The starting design is a nanobody directed at an OLD protein-like TOPRIM domain-containing protein from Actinomycetes.

Starting binder: EVQLVESGGGLVQAGGSLRLSCVASGIGPILVSVAWYRQPPGNERDWVATIDSHGIEYADSVKGRFTVSRDNAKNTLYLQMNSLEPEDTATYYCWDKILDIWGQGTLVTVSS

Target: MDAGPEVVAAAAARIPAGTRTAVLVEGDSDEAAVTIVAARRGRDLRAEGVAVVPMGGITNLGHFLRLLDPGLTRTGLYDVGEEHVVAGALARTGLGAGLTRDGLARLGFFACVEDLEGELIRRLGVPAVERIIDAEGEGRSLRTLRRQPAQRDWPDVRILRRFIGTRARRKLRYAALLAGALDPDLLPDPLDALLAHLHPTRHGTTR

In silico complex, binder last:
């Protein structure tokens, strides 16, 4: 769901003074995951001058790019199915001619395949994710979903993505739990690339 | 399952200091959007301080005396309490905003 221009302006206004880099992400679950994996590597993004900004939908990217202070570095995550939206927004704001996935990555925009949840699930593995769901008391709900005729022949990763994606609170909760369960030395590629792109600058961590 | 465990409470004289800890057991560091609350004997839970990705905020009653900090390597949230007064006597709780879970609390008693 697109946020209106007023909501985009309000979110941009919440960016702390002294911020040097904005990490633009689709929603709250992405913000939680990025913040948690950074913390797992001993980093405090706020102290580094980095704000993780949930846009309320990838279609708001163009609005954020226009509203944000030109001096802010922009970077982000996106779901691969929305790559054309990201490429279009960057082209329209004059930030780059890189329309390929590699070009977007060079501009600091990294694709999650199929989405962030898929990246987390594949890195942890299905048994580990199922153990987390069981520990949260939702094992029965997962079994119910898995046994429905529509999902009977789906690969396990797809079933888990569907389960996590059925409710906004579940999506946020499991983004946090899965990100927290990762080996910090073996992050999913887009998260690893994002954190590497966020190298401390003279205005970041060393201050 | 993820549980929050507070510690560091105890008896302290007015004017003294205590450092409270909140550790998440289970999955790695999840304490990124968290708050401290306190419940004085016979009263409602009162907000004390919040730390999240946007910064740190304090209740007016504790500003300048209490400091929140976080050790990401230890998955631990701290509440440094200085210049304690008898009215700071309460059970102190940490709350994870993302998971909506509370610890069991740690009792702080400030004697006059």
């Amino acid at each position: 769901m697109d946020a209106g221009p007023e909501v985009v302006a309000a979110a941009a206004a919440r960016i702390p003074a002294g911020t040097r880099t904005a990490v633009l992400v689709e929603g709250d679950s992405d913000e939680a995951a990025v913040t948690i994996v950074a913390a797992r590597r001993g980093r405090d993004l706020r102290a580094e001058g980095v704000a993780v900004v949930p846009m309320g939908g990838i279609t708001n990217l163009g609005h954020f790019l226009r509203l944000l202070d030109p001096g802010l570095t922009r970077t982000g995550l996106y779901d691969v199915g929305e790559e054309h939206v990201v490429a279009g927004a960057l082209a329209r704001t004059g930030l780059g001619a890189g329309l390929t996935r590699d070009g977007l990555a060079r501009l600091g925009f990294f694709a999650c395949v199929e989405d962030l949840e898929g990246e987390l699930i594949r890195r942890l593995g299905v048994p580990a994710v199922e153990r987390i769901i069981d520990a949260e008391g939702e094992g029965r709900s997962l079994r119910t979903l898995r046994r429905q005729p529509a999902q009977r022949d789906w690969p396990d990763v797809r079933i888990l993505r569907r389960f996590i994606g059925t409710r906004a609170r579940r999506k946020l909760r499991y983004a946090a739990l899965l990100a927290g369960a990762l080996d910090p030395d073996l992050l999913p590629d887009p998260l690893d690339a994002l954190l590497a792109h966020l190298h401390p600058t003279r205005h970041g961590t060393t201050r | 399952e993820v549980q929050l465990v507070e510690s560091g409470g105890g008896l302290v004289q007015a004017g003294g200091s205590l450092r409270l800890s909140c550790v998440a057991s289970g999955i790695g560091p999840i304490l990124v959007s968290v708050a401290w609350y306190r419940q004085p004997p016979g009263n409602e839970r009162d907000w004390v301080a919040t730390i999240d990705s946007h910064g740190i905020e304090y209740a007016d009653s504790v500003k300048g005396r209490f400091t929140v900090s976080r050790d990401n390597a230890k998955n631990t949230l701290y509440l440094q309490m200085n210049s304690l007064e008898p009215e700071d006597t309460a059970t102190y709780y940490c709350w994870d905003k993302i998971l909506d879970i509370w610890g069991q609390g740690t009792l702080v008693t400030v004697s006059s």

The binder sits with hydrophobic side chains against target helices: V32 in its CDR1 loop meets target T35 and I36, while I98 and L99 in CDR3 meet target L172 and L177. In CDR2, S53 hydrogen-bonds to target E31 and H54 rests on target R14. All structures and binding effects here are computed, and would need confirming by experiment.

Each trial mutates the baseline, the best binder so far. In the first, binder D52 grazes target R46, and I101 has no steady partner. How does D52V/I101F alter the way the binder recognises the target?

Prediction: Recognition worsens, so the starting design stays. The variant cannot be placed reliably on the target, leaving no contacts to explain the loss.

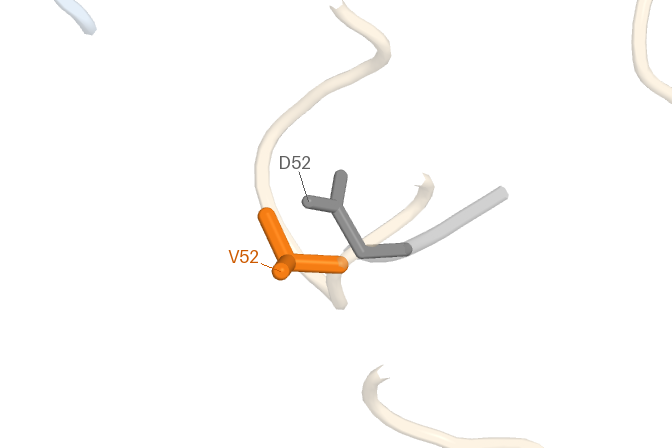
D52V, with the old side chain gray and the new one orange; target residues, blue in close-ups, are too distant to appear here. Each close-up shows one of several predicted models, with close polar atoms joined by dashes; only those that persist from model to model count as bonds in the text.

Binder I27 rests on target A181, G28 brushes target R40 and G180, and S53 bonds to target E31. Which binds more strongly, I27V/G28E/S53D or the baseline?

Prediction: The baseline does. The variant's position is uncertain, though an aspartate beside target E31 could be repelled.

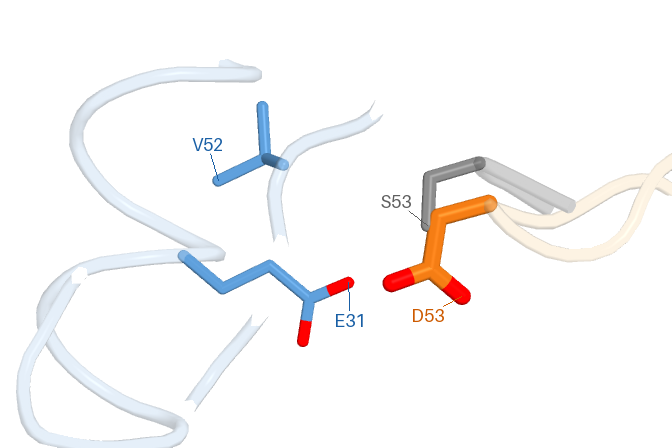
S53D near target E31 and V52, with the variant laid onto the baseline pose.

Binder I30 makes no lasting contact, while I98 leans on target L172. Does I30L/I98L enhance binding?

Prediction: No, it reduces binding, and no clear pose emerges. Both mutations preserve size and hydrophobicity, so branching may matter at one or both positions.

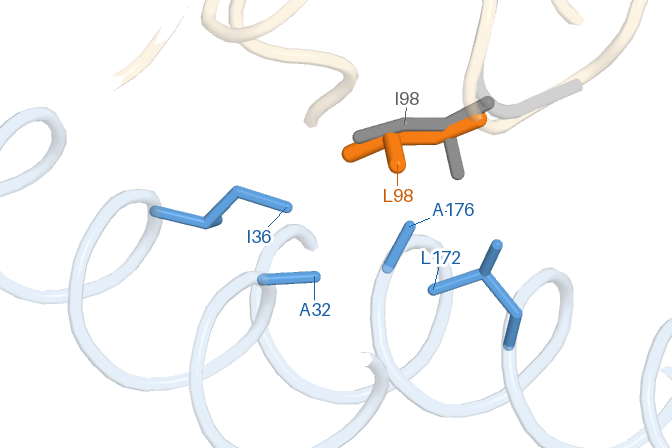
I98L among target A32, I36, L172 and A176.

Binder V32 touches target T35 and I36, H54 touches target R14, and L99 touches target L177. What is the net effect of V32S/H54Y/L99I?

Prediction: A net loss in binding. The placement is unresolved, but serine may give up useful hydrophobic contact.

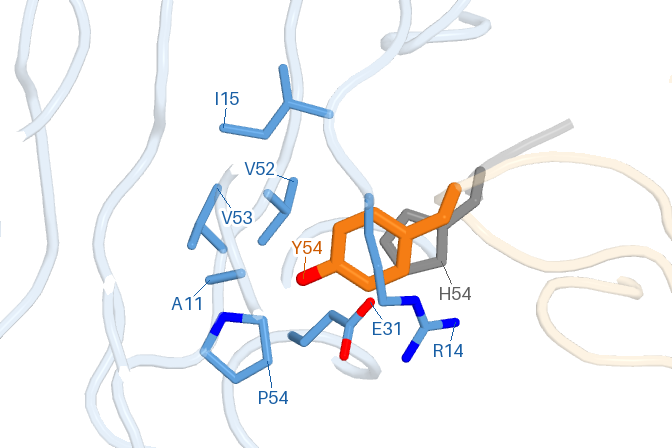
H54Y near target A11, R14, E31 and V52.

Binder G28 skims target R40 and G180, G55 skims target R46, and L99 lies against target L177. How does G28D/G55S/L99T alter recognition?

Prediction: Recognition worsens, with no dependable pose. The smaller, more polar threonine may be a poor partner for the target leucine.

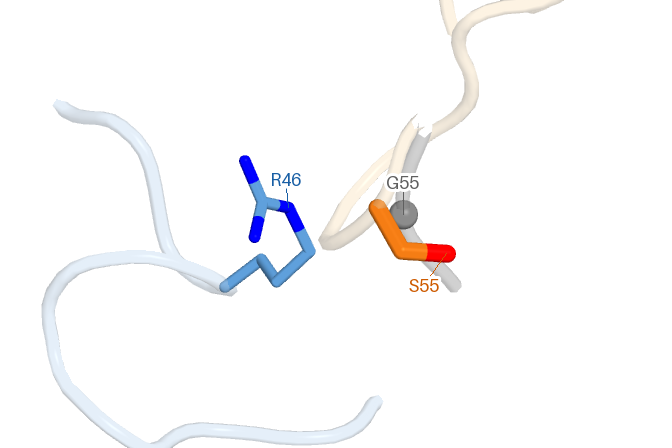
G55S beside target R46, with the variant overlaid on the baseline pose.

Binder G55 just reaches target R46, and L99 sits on target L177. Rank G55Q/L99D against the baseline: which binds more strongly?

Prediction: The baseline, by a wide margin. The new contacts are unknown, but burying a charge against leucine would plausibly be costly.

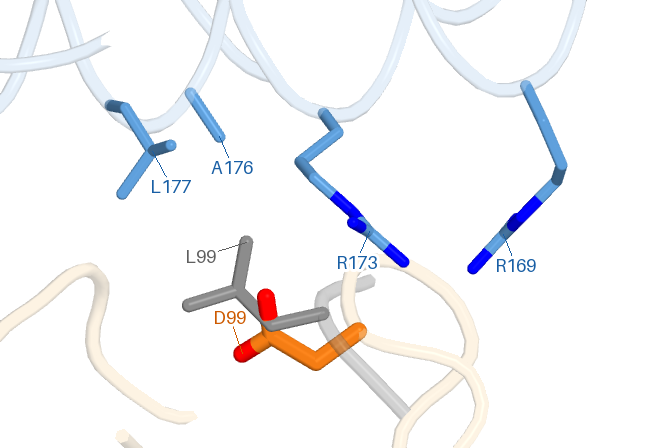
L99D with target R169, R173, A176 and L177.

Binder G28 lies at the edge of target R40 and G180, with L99 against target L177. Does G28D/L99D enhance binding?

Prediction: No, it greatly reduces binding and leaves the pose undefined. Two large losses now share L99D, which casts suspicion on it without isolating it.

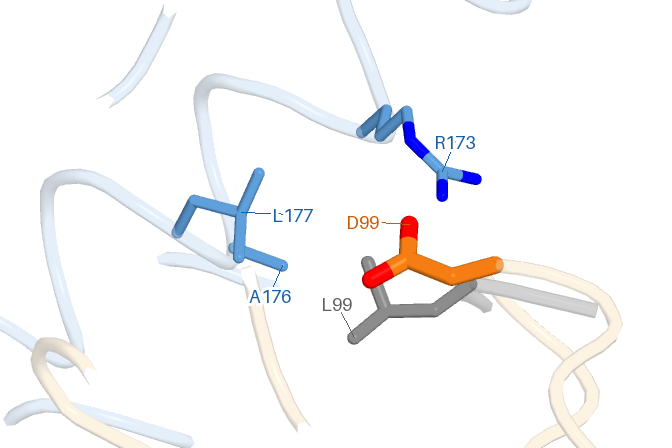
L99D near target R173, A176 and L177, with the variant placed on the baseline pose.

Three binder residues make only glancing contact: G28 with target R40 and G180, G55 with target R46, and K97 with target R169. What is the net effect of G28L/G55A/K97L?

Prediction: A net loss in binding. Added hydrophobicity is not enough here, and without a trustworthy pose the cause stays open.

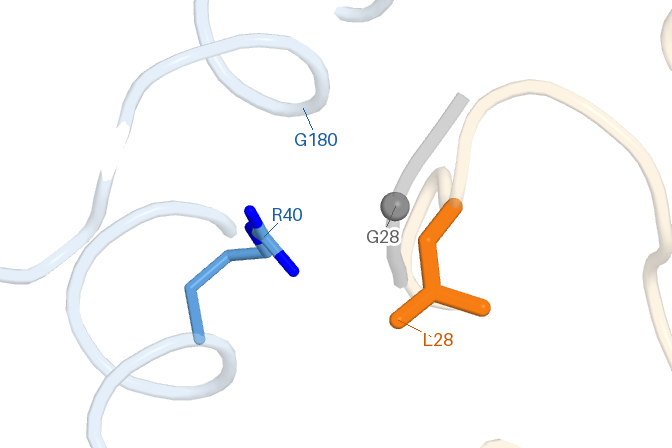
G28L beside target R40 and G180.

Binder I30 lacks a steady partner, while V32 nestles against target T35 and I36. How does I30H/V32P alter recognition?

Prediction: Recognition worsens. The geometry is uncertain, but proline restricts the backbone and removes its amide hydrogen, which might distort CDR1.

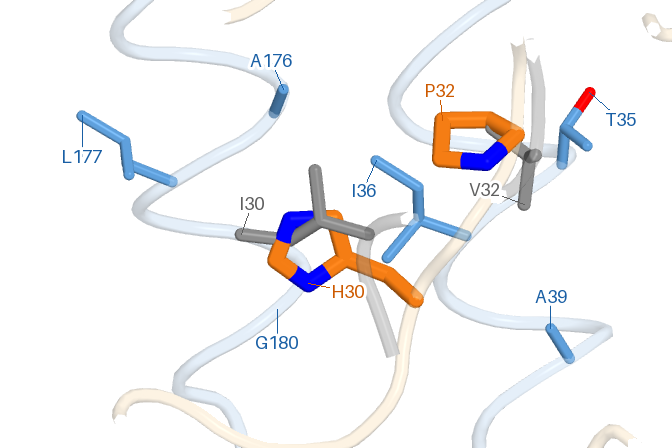
V32P and I30H near target T35, I36, A39 and L177.

Binder G28 brushes target R40 and G180, V32 meets target T35 and I36, and I98 meets target L172. Which binds more strongly, G28S/V32A/I98V or the baseline?

Prediction: The baseline, by far. No reliable arrangement emerges, though trimming two hydrophobic side chains could leave gaps at the interface.

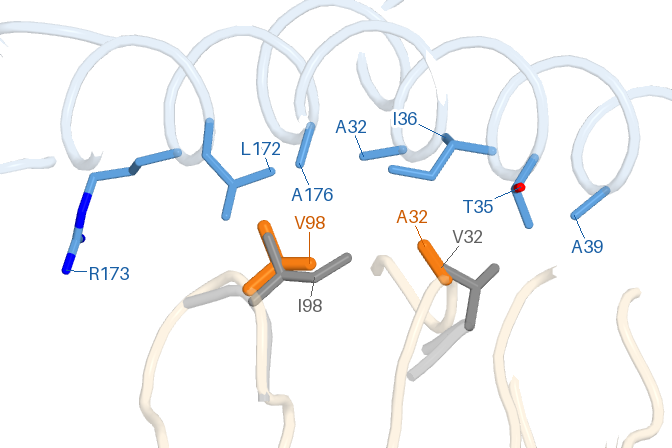
I98V and V32A with target A32, T35, I36 and L172.

Binder S53 bonds to target E31, L99 contacts target L177, and D100 grazes target R169. Does S53R/L99F/D100N enhance binding?

Prediction: No, binding falls sharply, and the pose is unclear. Arginine might pair with target E31, but could also be crowded or repelled by target R14.

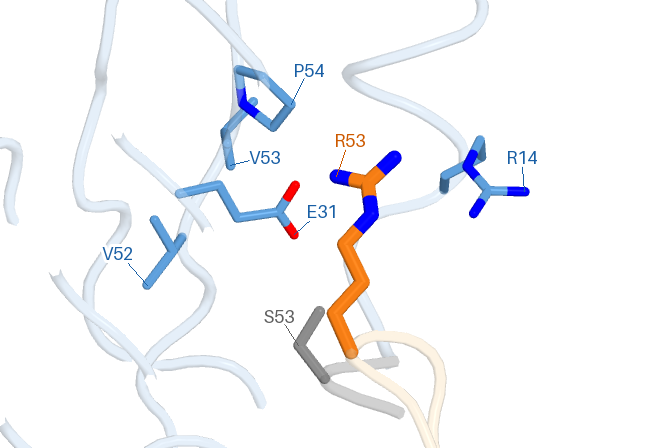
S53R near target R14, E31 and V52, with the variant laid onto the baseline pose.

Binder G28 lightly touches target R40 and G180, P29 rests on target R40, and E57 has no consistent contact. What is the net effect of G28F/P29Y/E57S?

Prediction: A large net gain in binding, and all three mutations enter the baseline. F28 presses against target R40 and G180, and Y29 against target A176 and L177, while S57 has no steady partner. Binder I30 now meets target I36, and binder E1 forms a backbone-to-backbone hydrogen bond with target A135. The rings probably cover more helical surface, although no mutation can be credited alone.

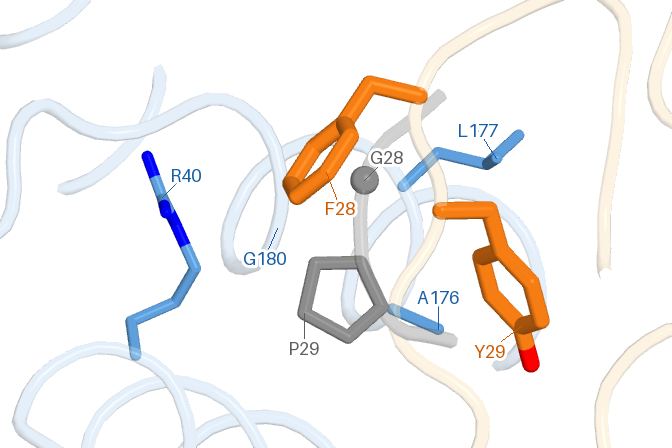
P29Y and G28F with target R40, A176, L177 and G180, the old binder laid onto the new pose.

In this baseline, V32 still meets target T35 and I36, S53 bonds to target E31, and H54 rests on target R14. How does V32L/S53Y/H54E alter recognition?

Prediction: Recognition worsens greatly. The variant has no settled position; larger side chains at 32 and 53 may be hard to accommodate.

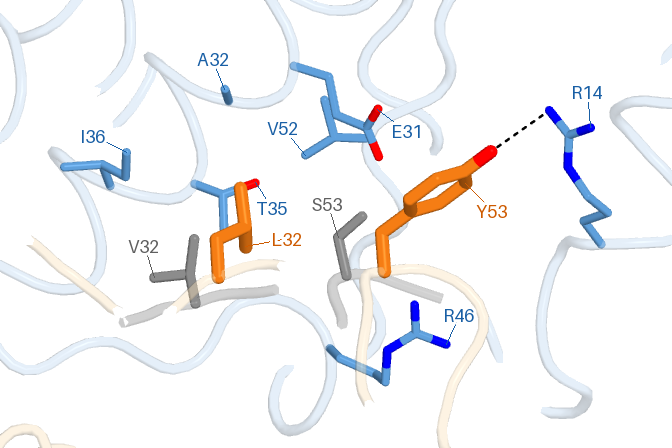
S53Y and V32L near target E31, T35, I36 and V52.

Now binder V32 stays, and only the partners of target E31 and R14 change. Which binds more strongly, S53Y/H54E or the baseline?

Prediction: The baseline, by a long way, so this pair is damaging even without V32L. Y53 lies against target E31 and T35, and E54 forms a salt bridge with target R14. These attractive-looking contacts do not explain the loss, though the missing serine hydrogen bond may contribute.

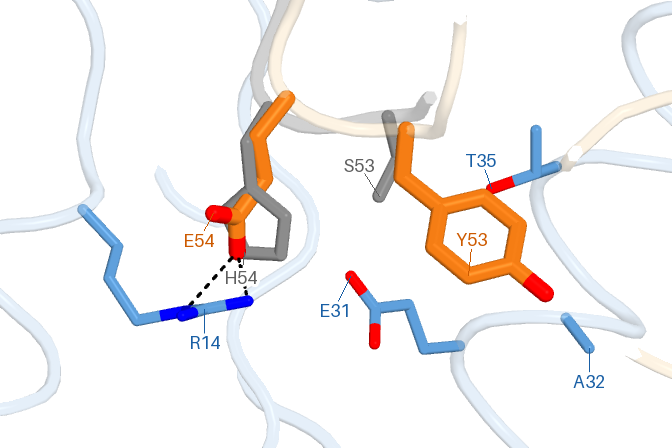
H54E and S53Y with target R14, E31, A32 and T35.

Binder H54 touches target R14, whose positive charge also lies close to binder K97. L99 contacts target R173 and L177, with a backbone hydrogen bond to the former. Does H54N/K97Y/L99V enhance binding?

Prediction: No, it strongly reduces binding, and the placement is unreliable. Smaller side chains at 54 and 99 may cost more than relieving the charge repulsion gains.

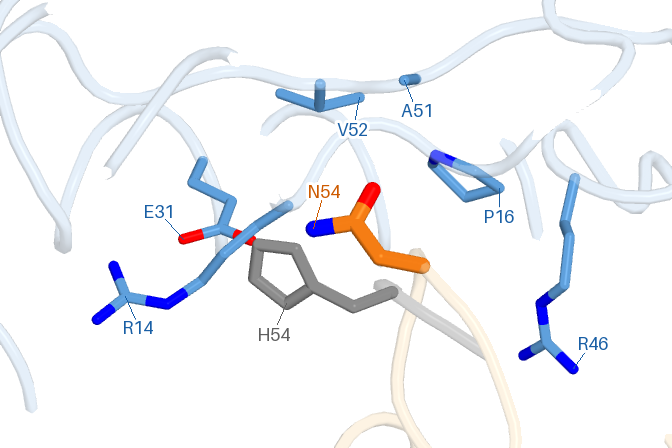
H54N near target R14, P16, E31 and V52.

Binder F28 lies against target R40 and G180, and L99 against target R173 and L177. What is the net effect of F28L/L99W?

Prediction: A net gain in binding, and both mutations are carried forward. W99 spans target R173 and L177, while L28 only grazes target G180. The pose shifts: binder I30 reaches target A39, and binder D52 forms a salt bridge with target R14 while nearing the like-charged target E31. Binder Y29 and E1 lose the contacts gained earlier. Tryptophan's broad ring may suit the leucine and the arginine's hydrocarbon stem, but either mutation could drive the shift.

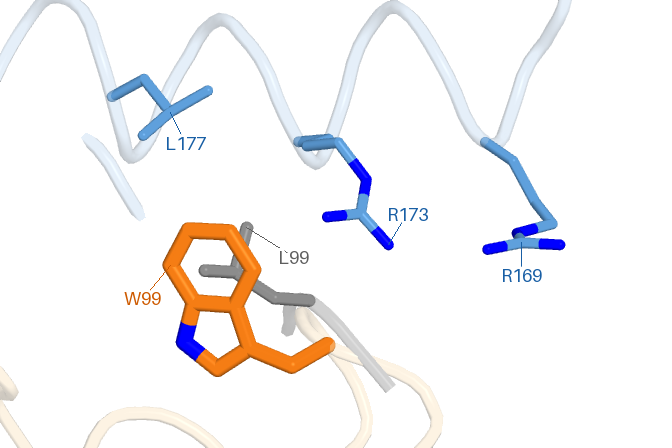
L99W beside target R169, R173 and L177.

In the shifted pose, binder S53 hydrogen-bonds with target E31, T35 and V52, and H54 with target A11, R14 and V52. Binder K97 forms a salt bridge with target D28 and touches target L172. How does S53Y/H54E/K97Y alter recognition?

Prediction: Recognition worsens greatly. No credible pose remains, plausibly because the mutations disturb both the hydrogen-bond network and the salt bridge.

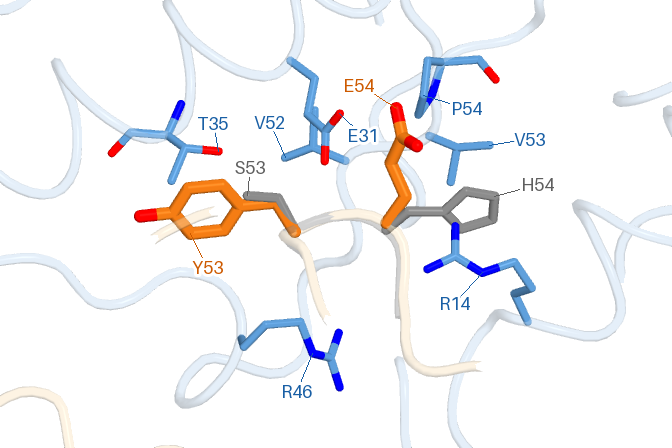
H54E and S53Y near target R14, E31, T35 and V52, with the variant overlaid on the baseline pose.

The best design overall carries G28L/P29Y/E57S/L99W. It is predicted to bind far better than the start, with a confidently modelled interface.

Final binder: EVQLVESGGGLVQAGGSLRLSCVASGILYILVSVAWYRQPPGNERDWVATIDSHGISYADSVKGRFTVSRDNAKNTLYLQMNSLEPEDTATYYCWDKIWDIWGQGTLVTVSS

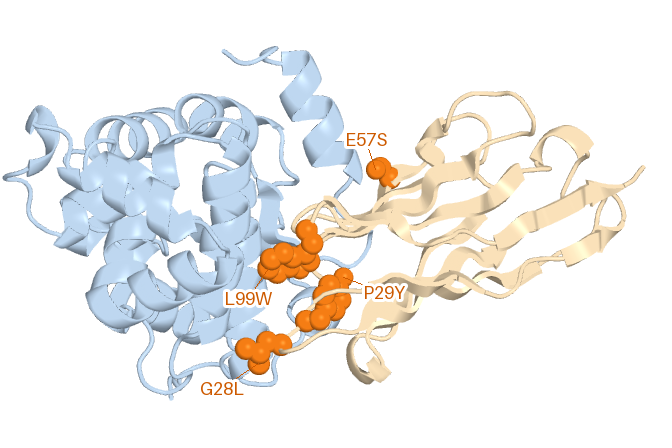
The final complex, with the target pale blue, the binder pale orange and the side chains that differ from the start as orange spheres.

For this target, the predictions favor hydrophobic side chains against the helices: binder I30 and V32 around target I36, I98 on target L172 and A176, and W99 on target R173 and L177. Larger residues at binder positions 28 and 29 accompany the biggest gain, although they contribute little direct contact in the final pose.

The predictions also favor a polar CDR2, with a small serine at 53 and histidine at 54, both bonding through their backbones to the target strand at V52. Binder D52, G55 and S57 join H54 around target R14. Binder K97 supplies a positive charge for target D28, while framework R70 and N72 meet target R46 and D44.

The changes to avoid, judging from mutations made in combination, are acidic or small residues at binder position 99, shrinking 32 and 98, bulk or charge at 53, and replacing H54, even when the replacement offers a salt bridge.